Nanobody substitutions against a Pseudopedobacter ferredoxin

The surface covered by the nanobody lay near the N-terminus of a Pseudopedobacter ferredoxin, where a strand ran into a loop and then a helix. It offered exposed backbone and a hydrophobic patch edged by acidic side chains. All structures and outcomes here are computational predictions, not measured results.

Target sequence: MIIVIDQAERKKELEIPEGINLSLMEFLKAADYDIEASCGGIALCATCHIAVLEKEEQIPEPKEIELSMLDVLPHSETNSRLACQIRLNDIPDGMVIRIIGN

Starting nanobody: QVQLQESGGGLVQAGGSLRLSCAASGTIGSINPMGWYRQAPGKERELVAGIFSNGITDYADSVKGRFTISRDNAKNTVYLQMNSLKPEDTAVYYCAVLNIVRTPSDPDPDYWGQGTQVTVSS

The predicted pose of the binder on its target:
């Protein structure tokens, strides 16, 4: 289960279907969130920008290409991530995110 | 209430093909995926392939490149084209509609078909 806060401050609890292991970006897009990430998950665009509000320490740390992109984004914070770089299998139960977008 | 009607299973020789179909009756939430799971004797149920209404798909590693899932949203029907079948693909295949939105006041259940047997002989 993941808790998602959109740009309008609407909060939803989403269950990750058994066995599905998309990126978080793909999952959010499939759930009709406004995320424009067509780079195929290689961290070349910034439209899947999110903040991890809870349990950030329980997911893998960002790699260099992700960090480089985050460094140039407006509103990037220490808890910023690119959703395309997070696998659903790595998400702990009860993680809270905010969609930042661009 | 959603009911799932599966068809297309059967016996096939290794290297052969089968096409499974699953028609859903009733109302499905617009963001809920449909998919195929399988369970072989003595093994845990595993995802084979899933598809969301926007066309995003996911596949088990063991079937990538051999199986193709597709969806007809107007008919609430999902298909699984299974090519290059192997004896390891032998299982009961279940169609599912999975609810991804959880609210305490009105949680929709997951819906499962009765299962269809696929047997791949060597």
């Amino acid at each position: 289960m993941i808790i998602v806060i959109d740009q309008a401050e609407r909060k939803k609890e989403l269950e990750i279907p058994e066995g599905i292991n998309l990126s978080l970006m793909e999952f959010l897009k499939a759930a009709d969130y406004d995320i424009e990430a067509s780079c195929g998950g290689i961290a070349l665009c910034a439209t899947c920008h999110i903040a991890v509000l809870e349990k950030e320490e329980q997911i893998p740390e960002p790699k260099e290409i992700e960090l480089s992109m985050l460094d140039v984004l407006p509103h990037s914070e220490t808890n910023s991530r690119l959703a395309c770089q997070i696998r659903l299998n790595d998400i702990p139960d009860g993680m809270v995110i905010r969609i930042i977008g661009n | 209430q959603v009911q799932l009607q599966e068809s297309g299973g059967g016996l096939v020789q290794a290297g052969g093909s089968l096409r499974l179909s699953c028609a859903a009756s009733g109302t499905i939430g617009s963001i809920n995926p449909m998919g195929w799971y399988r369970q072989a004797p003595g093994k845990e149920r595993e995802l084979v392939a899933g598809i969301f209404s926007n066309g995003i798909t996911d596949y088990a590693d063991s079937v990538k490149g051999r199986f193709t899932i597709s969806r007809d949203n107007a008919k609430n029907t999902v298909y699984l084209q299974m090519n290059s079948l192997k004896p390891e693909d032998t299982a009961v295949y279940y169609c599912a509609v999975l609810n991804i939105v959880r609210t305490p006041s009105d949680p929709d259940p997951d819906y499962w078909g009765q299962g269809t047997q696929v047997t791949v002989s060597s």

Numbering is sequential along each chain. At the start, the binder's CDR3 hydrogen-bonded to the backbone of target Glu13 and Glu15, CDR2 covered Leu22, Phe27 and Ala30, and framework residues Tyr37 and Arg45 held Glu18. Each candidate was made from, and compared with, the best design so far.

L98Y, in CDR3, made the modelled interface deteriorate sharply. Leu98 had rested against target Pro17, and with tyrosine the binder could not be placed reliably. The larger, more polar side chain may have fitted that space poorly.

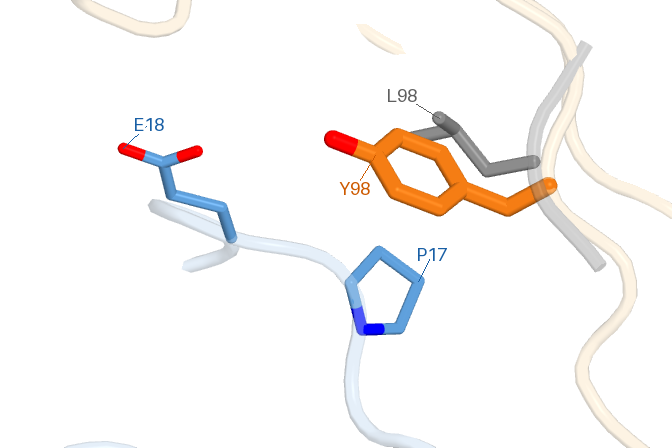
L98Y beside target Pro17 and Glu18, with the old side chain gray, the new one orange and target residues blue. Throughout, dashed lines are the polar contacts of just the one model drawn; a bond that most other predictions lack is treated as absent in the text.

N54E+R102H was strongly disfavored by the calculation. Asn54 in CDR2 had touched target Ala30, while Arg102 in CDR3 lay against Glu15 and bonded backbone to backbone with Glu13. No dependable complex emerged. Added negative charge could be unwelcome on this acidic surface, but the two effects were not separable.

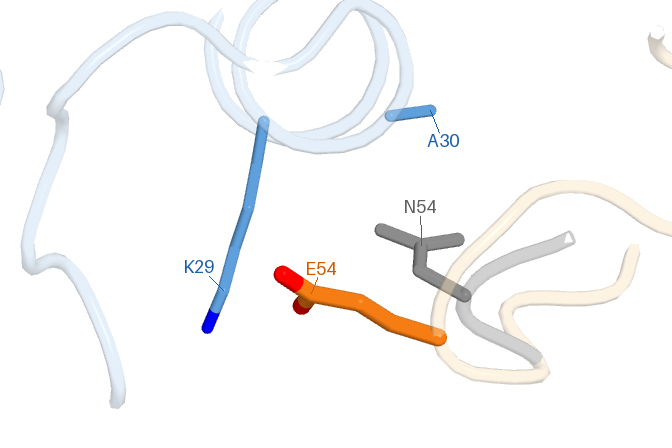
N54E near target Lys29 and Ala30, with the variant overlaid on the earlier pose.

With D58S+N99D, predicted affinity fell steeply. Asp58 in CDR2 had hydrogen-bonded to the backbone of target Asn21 and touched Leu22, whereas Asn99 in CDR3 only grazed Glu15. The binding mode became uncertain, perhaps through serine's shorter reach or the new charge near Glu15.

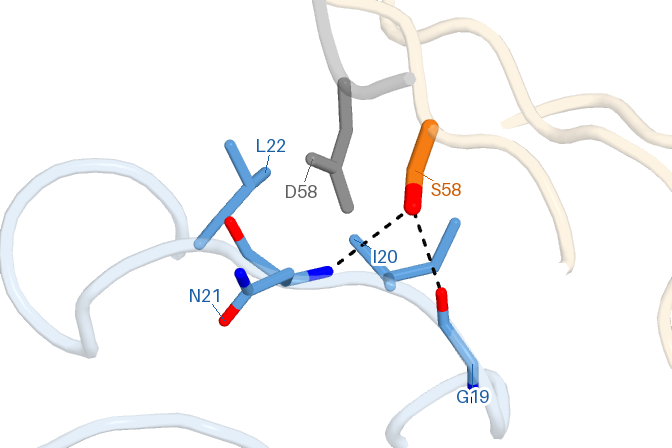
D58S beside target Gly19, Ile20, Asn21 and Leu22.

N54E+D58H ranked far lower. It altered the CDR2 residues facing target Ala30 and Asn21, and left no trustworthy pose. Both candidates containing Glu54 had now fared badly, although neither tested it alone.

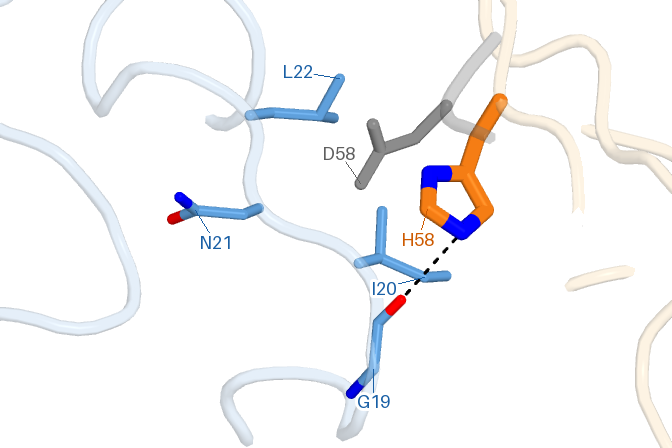
D58H with target residues Gly19 through Leu22.

For I100K, the calculation was heavily unfavorable. Ile100 in CDR3 had nestled against target Pro17 and Phe27 while its backbone bonded to that of Glu15. Lysine gave no reliable placement, plausibly because a charge was costly against those nonpolar rings.

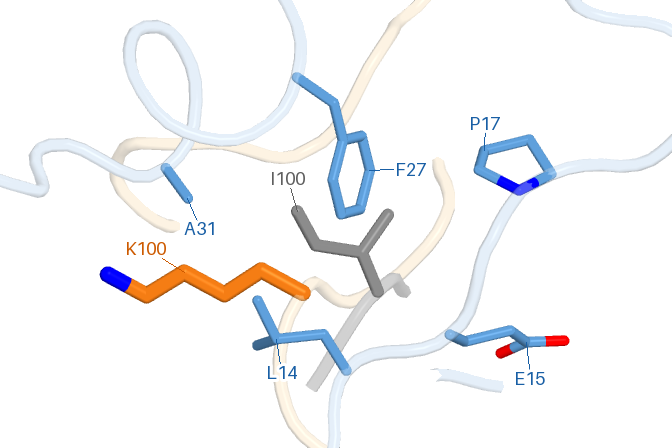
I100K among target Leu14, Glu15, Pro17, Phe27 and Ala31.

D58Y+V101I left the ranking essentially unchanged and was not kept. Tyr58 exchanged the hydrogen bond to target Asn21 for contact with Pro17 and Ile20, and still touched Leu22. Ile101, like the valine, only brushed Glu13 and Leu14. Binder Phe52 shifted from Leu22 to Ile20, Leu47 lost Ile20, and Tyr37 lost its bond to the Glu18 backbone. Gains and losses may have cancelled.

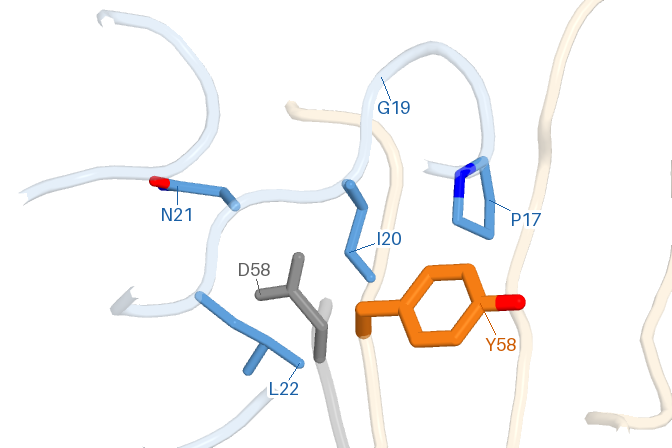
D58Y near target Pro17, Ile20, Asn21 and Leu22.

F52I sent predicted affinity far down. Phe52 in CDR2 had spanned target Leu22, Phe27 and Ala30, and without it the pose was unresolved. Isoleucine was also hydrophobic, so the ring's breadth and flat shape probably mattered.

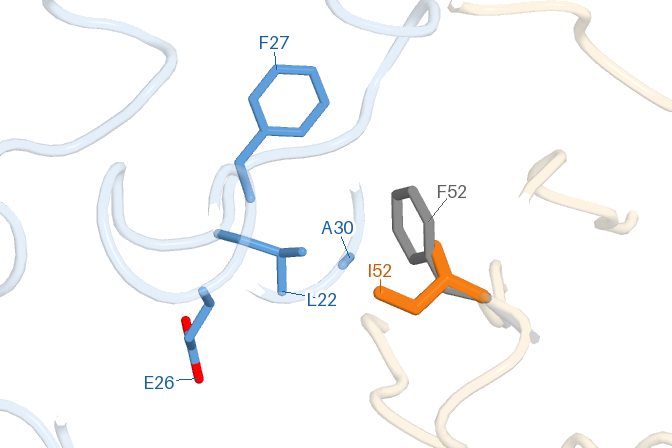
F52I facing target Leu22, Glu26, Phe27 and Ala30, superposed on the earlier pose.

I100P was also disfavored by a wide margin, and no convincing complex formed. Proline lacks an amide hydrogen and constrains the chain, so it may have disturbed the backbone pairing with target Glu15 as well as the fit against Pro17 and Phe27.

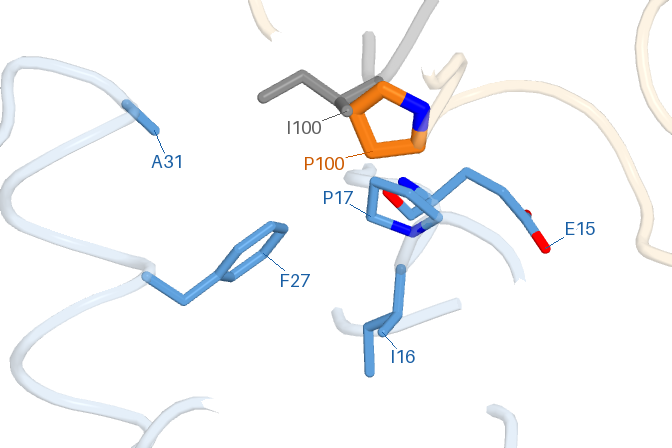
I100P near target Glu15, Pro17 and Phe27, superposed on the earlier pose.

D58Y+V101L improved the modelled interface and became the best design so far. Tyr58 lay against target Ile20 and Leu22 without the Asn21 hydrogen bond, and Leu101 reached Lys12, where valine had only skimmed Glu13 and Leu14. Binder Phe52, Leu47 and Tyr37 changed as they had with D58Y+V101I. Those two candidates differed only at position 101, so leucine was preferred to isoleucine there, perhaps because its shape suited the aliphatic part of Lys12. The tyrosine's own contribution remained unknown.

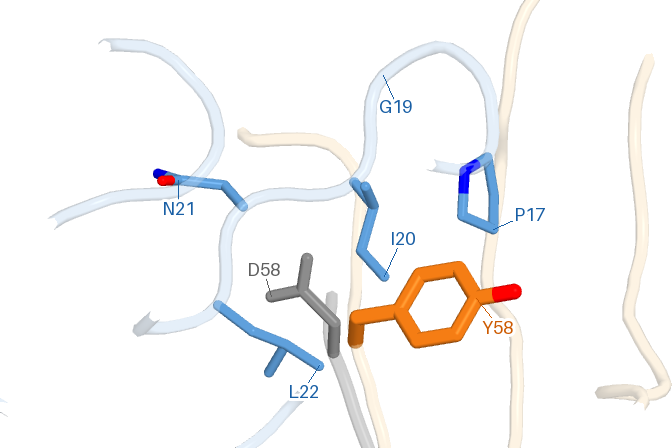
D58Y alongside target Pro17, Gly19, Ile20, Asn21 and Leu22.

R102Y made no appreciable difference to predicted affinity and was not carried forward. In the best design so far, Arg102 formed a salt bridge with target Glu15. Tyrosine gave that up and touched Met1, while keeping both the contact and the backbone bond with Glu13. The salt bridge therefore seemed replaceable.

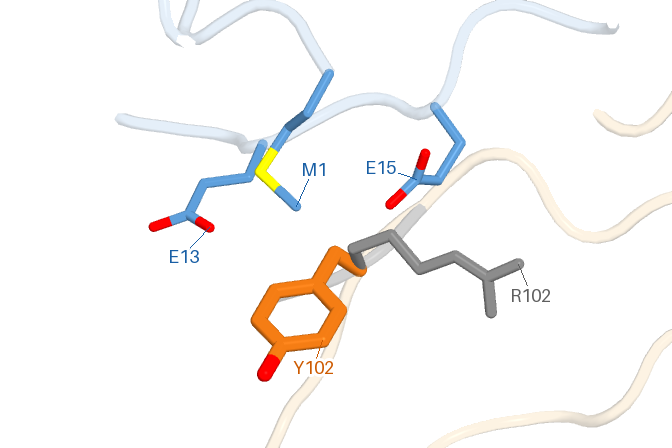
R102Y with target Met1, Glu13 and Glu15.

The pair I100Q+L101V ranked much lower, with no settled binding mode. It put a polar amide where isoleucine had met target Pro17 and Phe27, and removed the leucine that reached Lys12. Either change could have contributed.

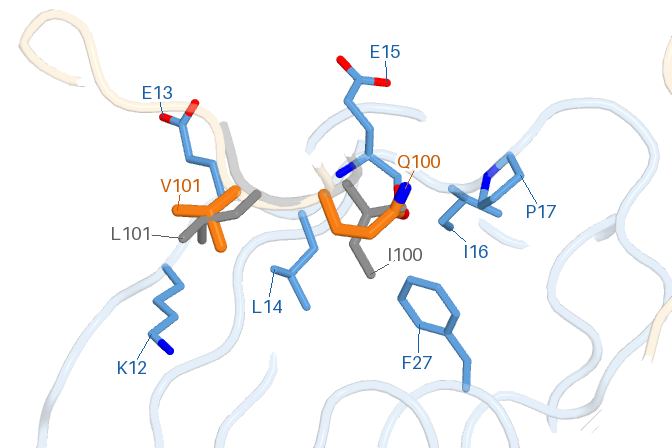
I100Q+L101V near target Lys12, Glu15, Pro17 and Phe27.

Under I100V, the modelled interface deteriorated, though less drastically. Valine kept the backbone bond to target Glu15 and the contacts with Pro17 and Phe27, and also touched Leu14. The contacts alone did not explain the decline, but a side chain one carbon smaller may have filled the site less well.

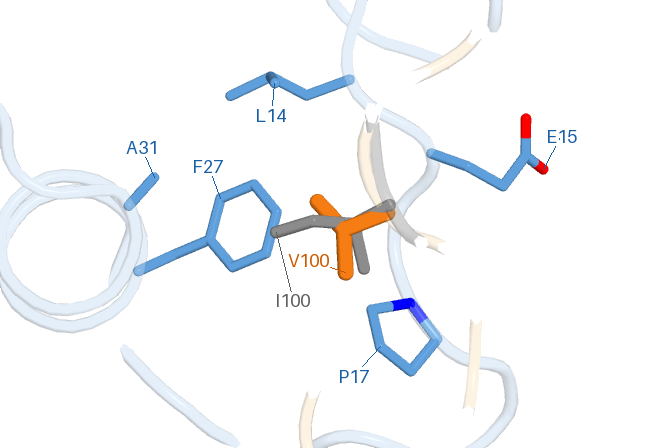
I100V among target Leu14, Glu15, Pro17, Phe27 and Ala31.

I100R+L101Y brought a large fall in predicted affinity. The binder could no longer be positioned with confidence after changes opposite target Pro17, Phe27 and Lys12. Arginine probably faced the same difficulty as lysine at position 100, though the tyrosine's share was unknown.

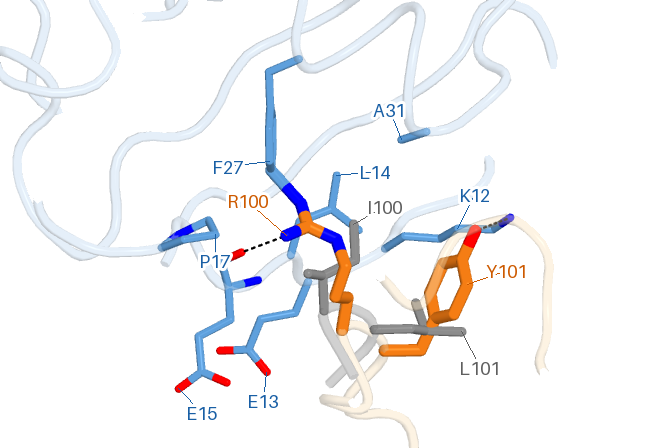
I100R+L101Y near target Lys12, Glu15, Pro17 and Phe27.

The calculation strongly disfavored L98G. Glycine removed the side chain that had met target Pro17 and may have loosened CDR3, and the pose became unreliable. Together with the tyrosine result, this suggested a need for a medium-sized hydrophobic residue.

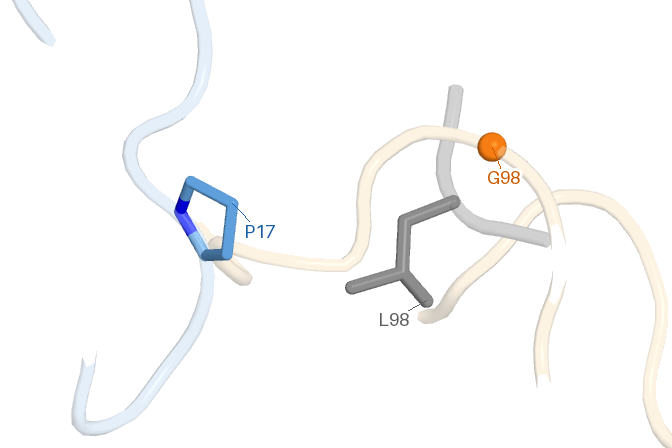
L98G beside target Pro17, overlaid on the earlier pose.

N54F ranked far below the best design so far. Phenylalanine kept the contact with target Ala30 and added one with Asp32, so no lost contact accounted for the drop. A bulky nonpolar ring may have been a poor neighbor for the carboxylate and the end of the helix.

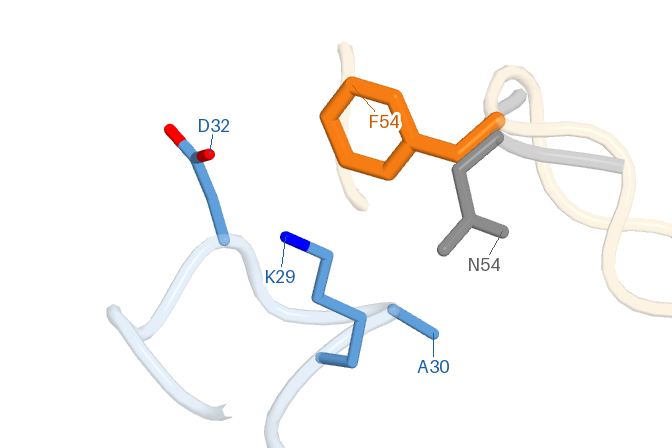
N54F next to target Lys29, Ala30 and Asp32.

With P33Y+F52I, the modelled interface deteriorated severely and no credible pose remained. Pro33 in CDR1 had scarcely reached target Pro17, while Phe52 had covered Ile20, Phe27 and Ala30. F52I had already been damaging alone, so the result said little about Tyr33.

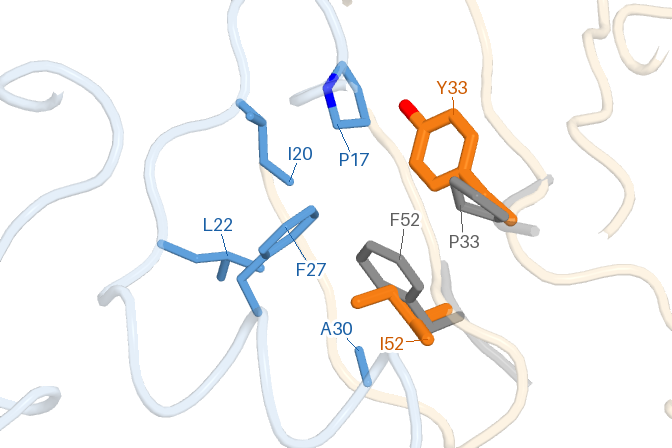
P33Y+F52I near target Pro17, Ile20, Phe27 and Ala30, superposed on the earlier pose.

Predicted affinity fell a long way for I100D+R102I, whose placement was uncertain. Aspartate replaced the isoleucine against target Pro17 and Phe27, and the arginine that had paired with Glu15 was gone. Because R102Y had tolerated losing that salt bridge, Asp100 was the likelier cause, though it was not isolated.

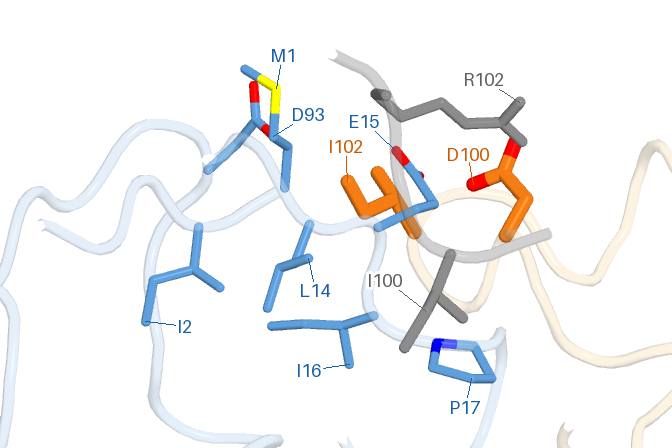
I100D+R102I near target Met1, Leu14, Glu15 and Pro17, overlaid on the earlier pose.

P33F ranked higher and was kept. Where proline had hardly touched target Pro17, phenylalanine lay against both Pro17 and Ile20. Binder Tyr37 regained its contact and backbone hydrogen bond with Glu18, and Arg45 formed a salt bridge to the same residue, while Ile56 lost Leu22 and Glu26. The ring probably filled unused space over the hydrophobic loop, and may have helped seat the framework.

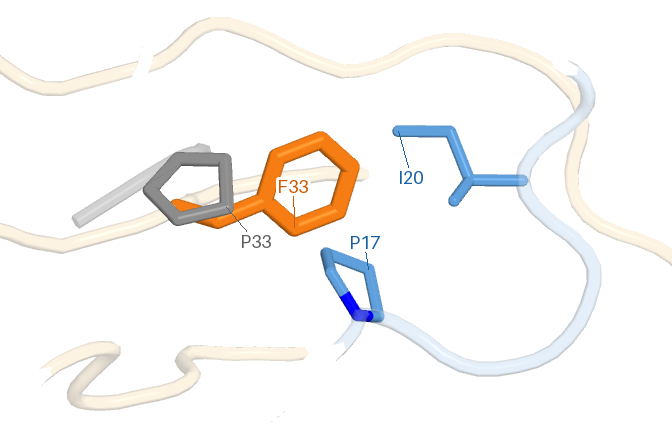
P33F beside target Pro17 and Ile20.

The best design overall carried P33F+D58Y+V101L. It ranked far above the starting nanobody, and its interface was predicted with confidence.

Final nanobody: QVQLQESGGGLVQAGGSLRLSCAASGTIGSINFMGWYRQAPGKERELVAGIFSNGITYYADSVKGRFTISRDNAKNTVYLQMNSLKPEDTAVYYCAVLNILRTPSDPDPDYWGQGTQVTVSS

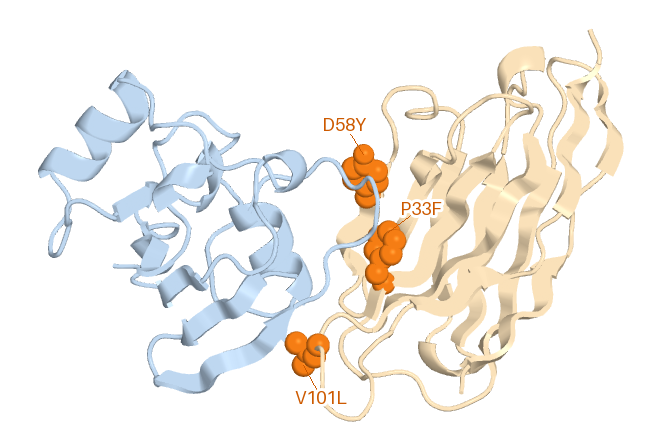
The final complex, with the target pale blue, the binder pale orange and side chains that differ from the start as orange spheres.

The predictions favored close hydrophobic coverage of target Pro17, Ile20, Leu22, Phe27 and Ala30. On the binder, this meant phenylalanine at 33 and 52, leucine at 98 and isoleucine at 100. Tyr58 was favored in combination with Leu101, although that leucine's contact with Lys12 was not evident in the final model.

Around this core, the favored design paired its backbone at 100 and 102 with target Glu15 and Glu13, held Glu18 through Tyr37 and Arg45, and used the small, polar Asn54 to hydrogen-bond with Asp32 and the backbone of Lys29 and Ala30. Position 102 accepted arginine or tyrosine. The calculations argued against charged residues, proline or even the smaller valine at 100, tyrosine or glycine at 98, isoleucine at 52 and phenylalanine at 54. Glutamine at 100 and glutamate at 54 were also suspect, but appeared only alongside other substitutions.